Side-chain requirements of a minibinder for a phosphotyrosine protein phosphatase I domain

A surface that mixes exposed hydrocarbon with charged groups poses a double problem: a binder must cover the nonpolar parts without stripping water from polar groups it cannot pair. The site considered here, on a phosphotyrosine protein phosphatase I domain-containing protein from Pleomorphomonadaceae, is such a surface, and the binder is a helical protein of 81 residues. Nothing here is measured: the structures are modelled, and the effect of each change is inferred from how a prediction rates the interface.

Target sequence: MQTVDVLFLCETNSATSLMAEALLNQRGDTRIRAFSAGSRPAAAMLPEAAQALEQRAIPTDGLEPKSWTIFALPGGLRPHIVVDLATVTWTEPDCARLAEYATLRWPLRDPALIERKADRRVVTETVLNALQTRISGELMRRIDSVRQAIDSEQPPASKLWA

Starting binder: SKKEKEKKIYKEAKDFIKIILKKYLSLGNESLAEESFNEVIKIFKNSGIVNDEDAEEFEKELKEEFEERKKKYKEKRKKKK

A model of the two together, with the target as the first chain:
Amino acid sequence: MQTVDVLFLCETNSATSLMAEALLNQRGDTRIRAFSAGSRPAAAMLPEAAQALEQRAIPTDGLEPKSWTIFALPGGLRPHIVVDLATVTWTEPDCARLAEYATLRWPLRDPALIERKADRRVVTETVLNALQTRISGELMRRIDSVRQAIDSEQPPASKLWA
Amino acid sequence: SKKEKEKKIYKEAKDFIKIILKKYLSLGNESLAEESFNEVIKIFKNSGIVNDEDAEEFEKELKEEFEERKKKYKEKRKKKK
């Protein structure tokens, strides 16, 4: 069965994009594959992001910063939906090319770039709430559209009259 | 250099697949883990960034890693029951 593949892009892949991936995973839809990646991945997930997800009982295993390069390879993974979460213009040529496929642009603050711990926690919660709203609304509408296009290429026996 | 760039791409792609395998196995979605693994293997074999012998060696390494992680997940699931 073909999945709808969604990629969340940001610079560090340590907070905003990992939280987005986790939120989409939490929906439990086996037809959806969520990925995230960064142009300059950090060493580890931001502790405040992990804590915010854990407080909501959202799994954090496998949420780690990773490079976007697998998506740029010739014949590489080509997600159906790219969500650009960056707040800055992409300067890496290959990353800029991937971002040209962005279906959605959600420039949300990156808590990883905030020095004050109290401010990081507040921004993390604000971003997580914004992600939840955008994922359940705009992103799911795009996912449903892609799913319908995939399903319409099924054999005629998949058409139900009821 | 070109050789250094290829080594970096290899490492990054290998790290990516290991992370994705960990995620989907931990979520209990072995089907998505296997699908993702097979897809990445196909990408390496068809990408032209390595010759066929290196691609086959890489596939063998990743298959061993995948089977090891599947075993760990199955043992963890048995302990929960």

The binder's first helix runs from the target's nonpolar Leu73, Ile70, Phe71 and Phe35 toward the acidic Glu21, Asp61 and Glu64. Its second helix lies by the target's Arg33 and the loop bearing Leu77. Each variant is made from, and compared with, the best design so far, called the incumbent. Changes always refer to binder residues.

The first variant, Ala13→Lys in the first helix, is predicted to bind far worse. Alanine only grazes the target's Ile70, and with lysine the model finds no reliable placement for the binder. A long, charged side chain probably lacks both room and a polar partner beside this nonpolar surface.

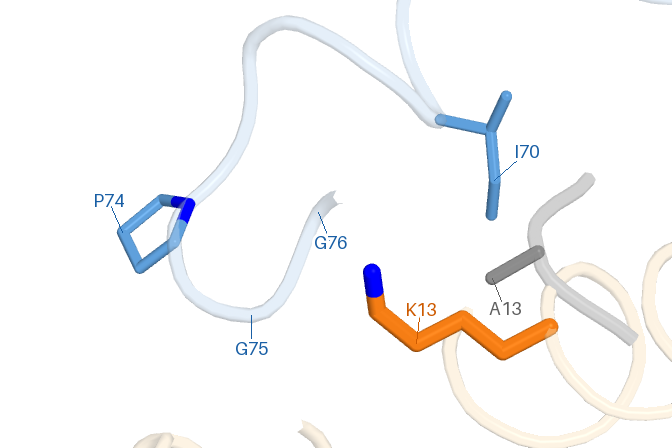
Ala13→Lys near target Ile70, Pro74, Gly75 and Gly76, with the old side chain gray, the new one orange and target residues blue. Each close-up shows one of several predicted models, with close polar atoms joined by dashes; the text goes by what most predictions agree on, which may be fewer bonds.

Ser36→Gln in the second helix, with Ile49→Leu in the loop after it, scores below the incumbent. Glutamine keeps serine's hydrogen bond to the target's Arg33 and adds packing against it, while leucine rests on the target's Leu73 as isoleucine does. These contacts do not explain the decline, and either change could be responsible.

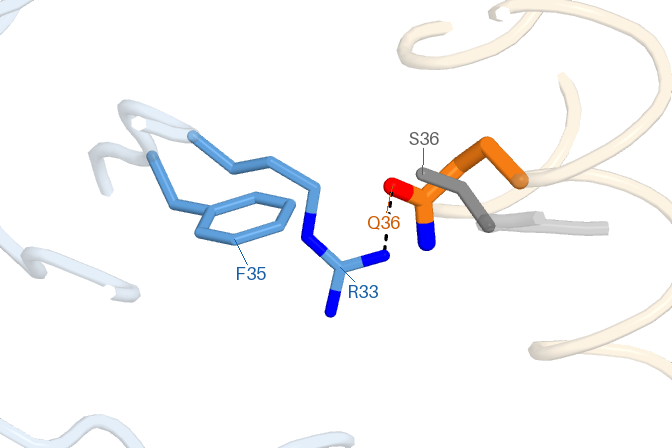
Ser36→Gln beside target Arg33 and Phe35.

With Ile20→Gly and Ser26→Ile, both in the first helix, predicted binding is much weaker. In the incumbent, Ile20 lies against the target's Phe35 and Ser26 against its Asp61; the variant yields no dependable complex. Glycine removes nonpolar cover and tends to loosen helices, while isoleucine brings hydrocarbon up to a carboxylate, so both are plausible liabilities.

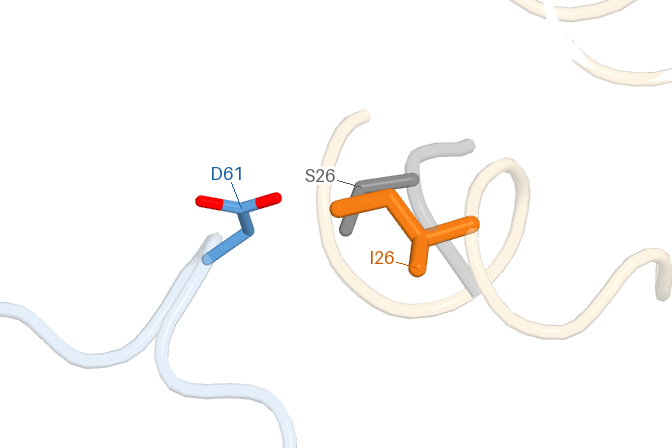
Ser26→Ile beside target Asp61.

Phe16→Leu in the first helix and Asn29→Lys in the loop that follows are together predicted to impair binding. Phenylalanine spans the target's Phe35, Lys66, Ile70 and Phe71, whereas leucine reaches only Lys66 and Ile70. Position 29 barely meets the target with either side chain. The loss of both aromatic partners is the likelier cause, although it is not isolated.

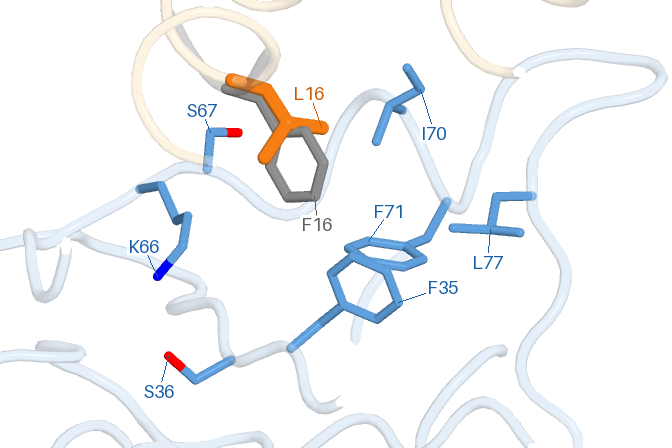
Phe16→Leu among target Phe35, Lys66, Ile70, Phe71 and Leu77.

Glu35→Trp, in the second helix, is predicted to bind worse. Tryptophan packs against the target's Thr3 and Arg33, which glutamate merely brushes. Elsewhere, binder Ser47 gains the target's Leu73, but binder Glu39 leaves Leu77. The bulky ring may shift the helix, and it also removes a negative charge near an arginine.

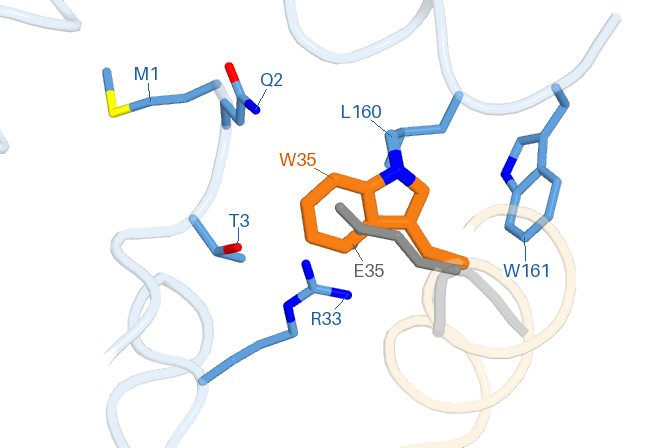
Glu35→Trp with target Thr3, Arg33 and Trp161.

Lys22→Leu in the first helix, paired with Leu32→Pro in the second, scores far below the incumbent. Lys22 normally touches the target's Gly62 and forms a salt bridge with its Glu64, and Leu32 lies along its Arg33. The variant cannot be placed with confidence. Leucine cannot keep the ion pair, and proline, lacking a backbone amide hydrogen, may distort the helix.

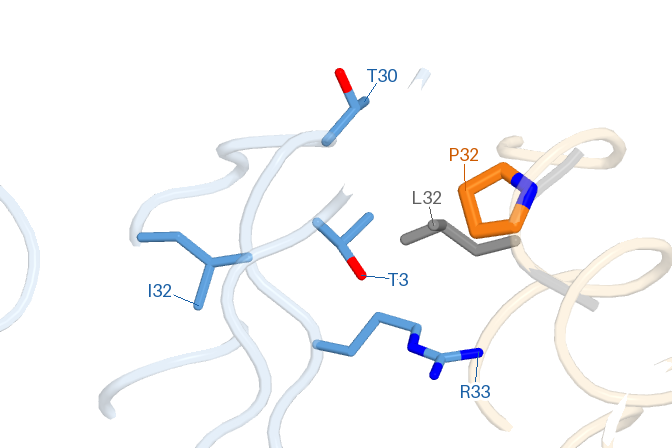
Leu32→Pro near target Thr3, Thr30, Ile32 and Arg33.

Predicted binding is weaker with Leu27→His, near the end of the first helix. Leucine contacts the target's Asn25 and Pro59, but histidine retains only Pro59. Farther away, binder Glu12 loses its hydrogen bond to the target's Ser67 while packing onto Thr69. A flat, polar ring seems to fit here less well than leucine and may tilt the helix.

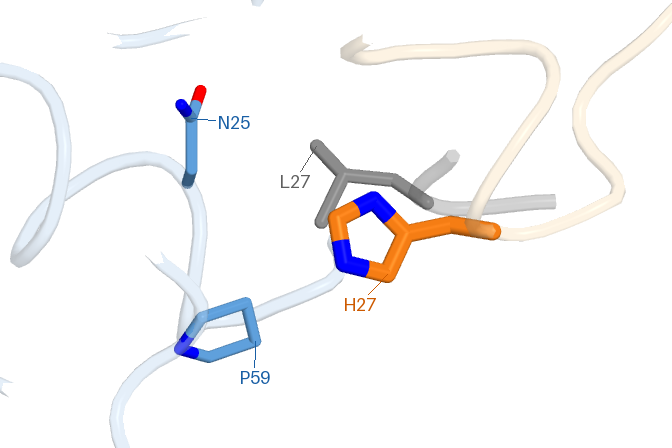
Leu27→His beside target Asn25 and Pro59.

Ile43→Leu in the second helix, with Asp52→Lys in the third, is predicted to bind worse. Leucine meets the same target residues as isoleucine, Gly76 and Leu77, and position 52 has no consistent contact in either form. The interface offers no explanation, though the charge reversal could act on the binder's own fold.

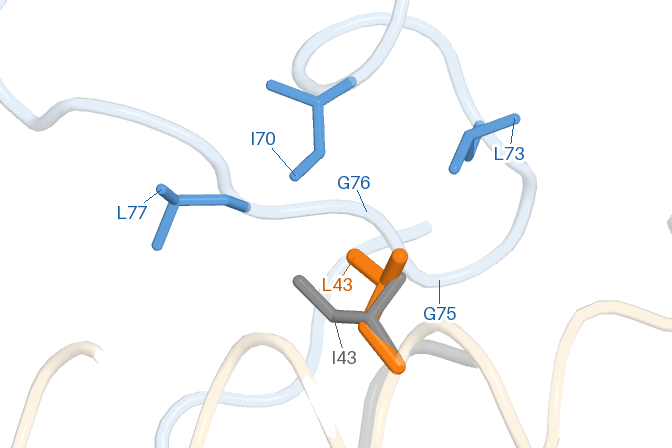
Ile43→Leu with target Ile70, Leu73, Gly76 and Leu77.

Asn29→Gln, in the loop between the first two helices, is predicted to improve binding and gives a new incumbent. Asparagine skims the target's Thr30, and the longer glutamine skims both Gly28 and Thr30. Nearby, binder Leu32 now packs on Thr30, which suggests that the benefit comes from how this corner of the binder settles.

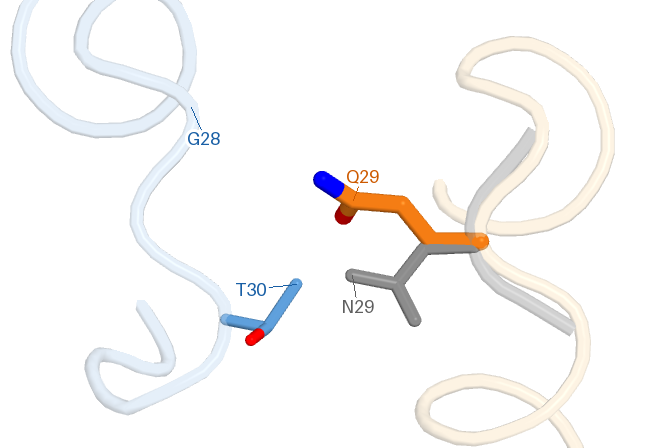
Asn29→Gln near target Gly28 and Thr30.

The pair Ile20→Tyr and Tyr24→His, in the first helix, scores below this incumbent. The new tyrosine still lies on the target's Phe35, but histidine loses the light contact that Tyr24 makes with its Arg33 and Ala34. Binder Leu32 and Glu39 also leave the target's Thr30 and Leu77, respectively. Redistributing bulk on this face may disturb the neighbouring helix.

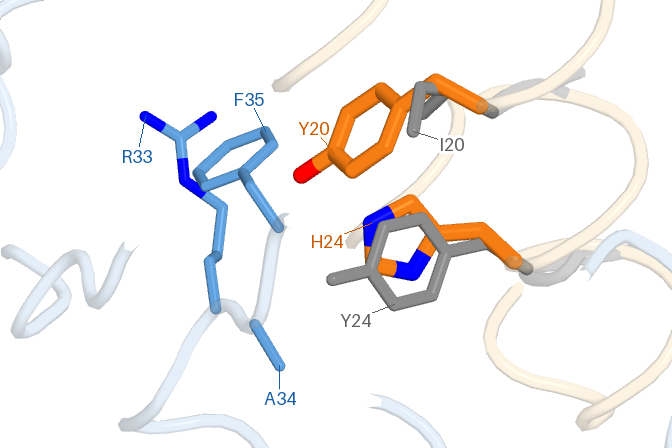
Ile20→Tyr and Tyr24→His opposite target Arg33, Ala34 and Phe35.

Tyr24→Leu alone is predicted to bind far worse. Like histidine, leucine makes no steady contact with the target, and a new contact between binder Val40 and the target's Ile70 does not compensate. Tyr24 only grazes the target in this incumbent, but in the starting model it hydrogen-bonds to the backbone of Ala34. Its reach and hydroxyl, which both replacements lack, may therefore matter, as may its packing within the binder.

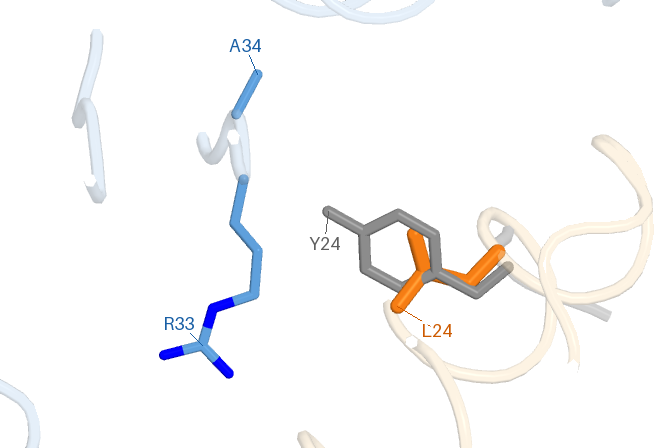
Tyr24→Leu opposite target Arg33 and Ala34.

With Phe37→Met and Asn38→Lys in the second helix, predicted binding is stronger, and both changes are carried forward. Neither position touches the target steadily, before or after. However, binder Ala13 and Val40 now pack on the target's Ile70, Phe44 reaches its Leu73, and Glu39 moves away from the like charge of its Asp5. The effect appears indirect, perhaps a repacking of the helices, and cannot be assigned to either change.

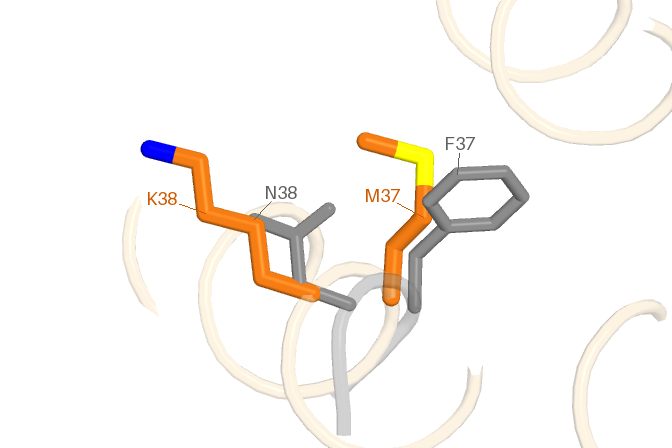
Phe37→Met and Asn38→Lys, with no target residue close enough to be drawn.

Lys5→Gln in the first helix and Ser36→Leu in the second leave predicted binding about the same, so neither is kept. Glutamine gives up a salt bridge to the target's Asp94, and leucine exchanges the hydrogen bond to its Arg33 for packing on Phe35. Binder Lys23 also gains a hydrogen bond to the target's Asn25. Either the lost polar contacts count for little or the gains offset them.

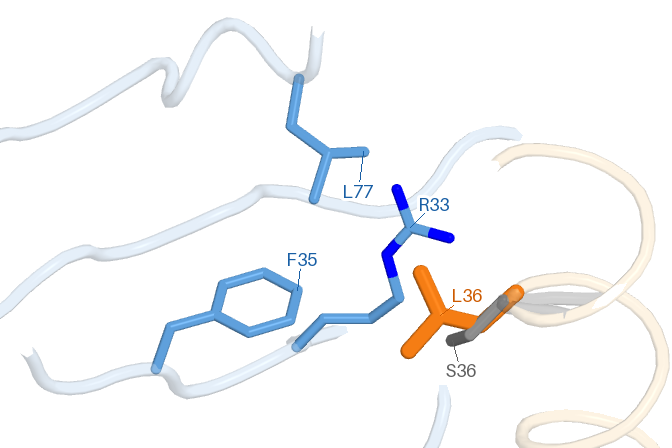
Ser36→Leu among target Arg33, Phe35 and Leu77.

Ile19→Asn with Lys23→Arg, both in the first helix, scores level with the incumbent and is not adopted. Isoleucine packs against the target's Gly62, Glu64 and Lys66; asparagine stays on Lys66 and hydrogen-bonds to Glu64 and the backbone of Gly62. Arginine trades lysine's salt bridge to the target's Glu21 and hydrogen bond to the Ala34 backbone for hydrogen bonds to Asn25 and the backbones of Pro59 and Asp61. One polar arrangement seems to substitute for another without net gain.

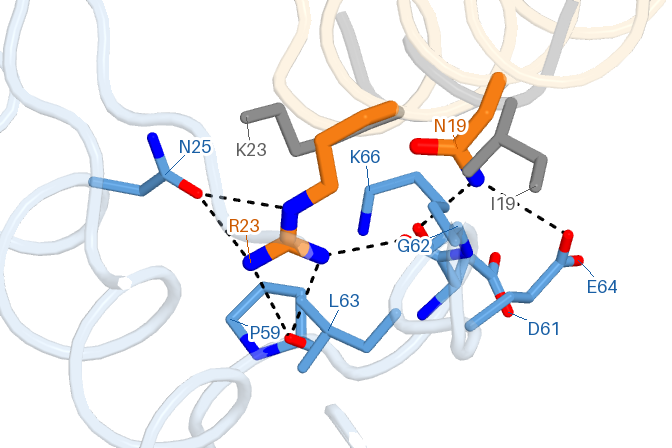
Lys23→Arg and Ile19→Asn with target Asn25, Pro59, Asp61, Gly62, Glu64 and Lys66.

Ile43→Leu, now combined with Phe44→Met in the second helix, is predicted to bind better and becomes the incumbent. Isoleucine contacts the target's Leu73, Gly75, Gly76 and Leu77, whereas leucine keeps Leu73 and Gly76 and reaches Ile70. Methionine gives up phenylalanine's contact with Leu73. The flexible methionine may let leucine settle toward the nonpolar centre of the site. Since Leu43 also appears in an earlier, lower-scoring variant, it cannot be credited alone.

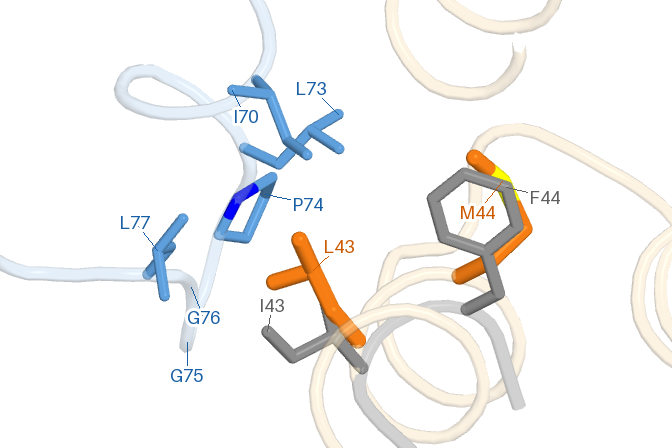
Ile43→Leu and Phe44→Met beside target Ile70, Leu73, Gly76 and Leu77.

Lys76→Arg, in the third helix, makes no appreciable difference to predicted binding and is not retained. Arginine forms a salt bridge with the target's Asp61, which lysine scarcely reaches. An ion pair at the rim probably gains little over the hydration it replaces.

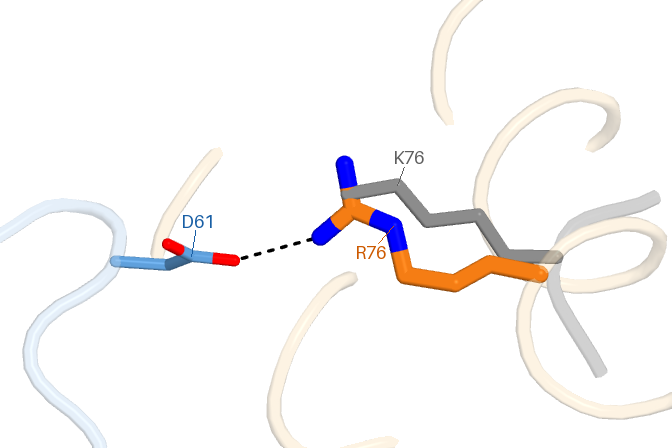
Lys76→Arg beside target Asp61.

Ile19→Gln in the first helix, with Phe58→Tyr in the third, is predicted to impair binding severely. Glutamine keeps isoleucine's contacts with the target's Gly62, Glu64 and Lys66 and adds a hydrogen bond to Lys66; position 58 stays clear of the target. Despite some new packing elsewhere, binder Glu12 loses the target's Ser67 and Ala13 loses its Ile70, suggesting that the first helix has shifted.

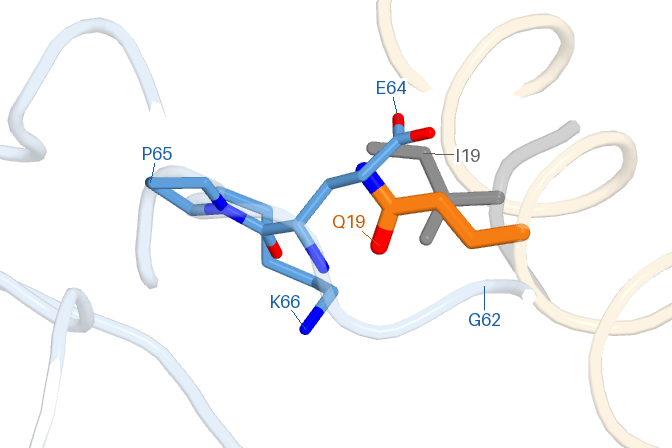
Ile19→Gln, in the variant with Phe58→Tyr, beside target Gly62, Glu64, Pro65 and Lys66.

Ile19→Gln with Glu34→Leu, in the second helix, also scores below the incumbent. Glutamine again covers the same target residues, and position 34 makes no lasting contact in either form. The same losses recur at binder Glu12 and Ala13, which implicates the shared glutamine without isolating it. The steeper fall in the preceding variant may reflect a cost of Tyr58 within the binder.

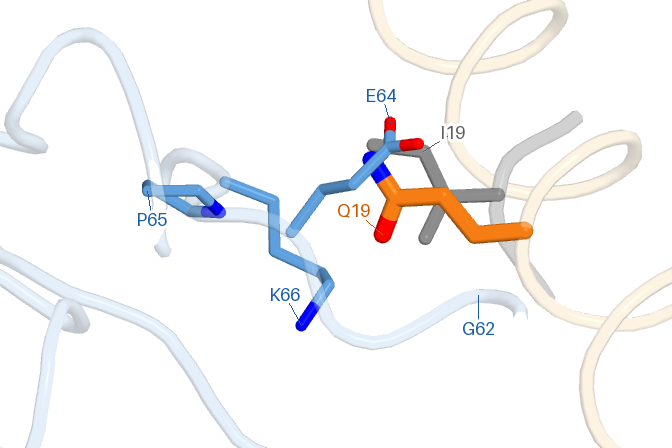
Ile19→Gln, in the variant with Glu34→Leu, beside target Gly62, Glu64, Pro65 and Lys66.

The best design overall carries Asn29→Gln, Phe37→Met, Asn38→Lys, Ile43→Leu and Phe44→Met. It is predicted to bind far better than the starting design, and its interface is modelled with confidence.

Final binder: SKKEKEKKIYKEAKDFIKIILKKYLSLGQESLAEESMKEVIKLMKNSGIVNDEDAEEFEKELKEEFEERKKKYKEKRKKKK

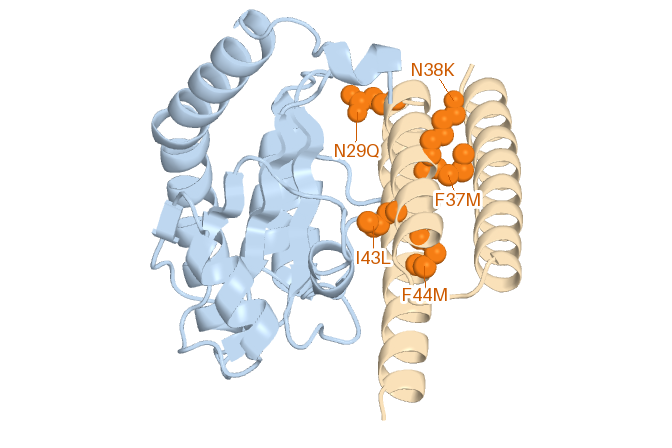
The whole final complex, with the target pale blue, the binder pale orange and the side chains that differ from the start shown as orange spheres.

For this target, the predictions favor a closely fitted nonpolar centre. Binder position 16 suits an aromatic ring spanning the target's Phe35, Ile70 and Phe71, with a small residue at 13 against Ile70. Aliphatic side chains at binder positions 9, 20, 40, 43 and 49 complete the cover over the target's Phe35, Ile70 and Leu73. Toward the edges, the favored design has isoleucine at 19, leucine at 27 and 32, and tyrosine at 24, within hydrogen-bonding reach of the target's Ala34 backbone.

Around this centre, it sets Lys22 and Lys23 against the target's Glu64 and Glu21, Glu12 against Ser67 and Thr69, and Ser36 and Glu39 against Arg33, although the partners at 23 and 36 appear replaceable. Behind and beside the interface, the predictions favor glutamine at 29, Met37 with Lys38, and Met44 with Leu43. They argue against lysine at 13, tryptophan at 35, histidine at 27 and shorter replacements for Tyr24 and, less directly, against a smaller residue at 16, glutamine at 19, and glycine or proline in the contacting helices. An added hydrogen bond or salt bridge at the rim is not, in itself, a reason to expect stronger binding.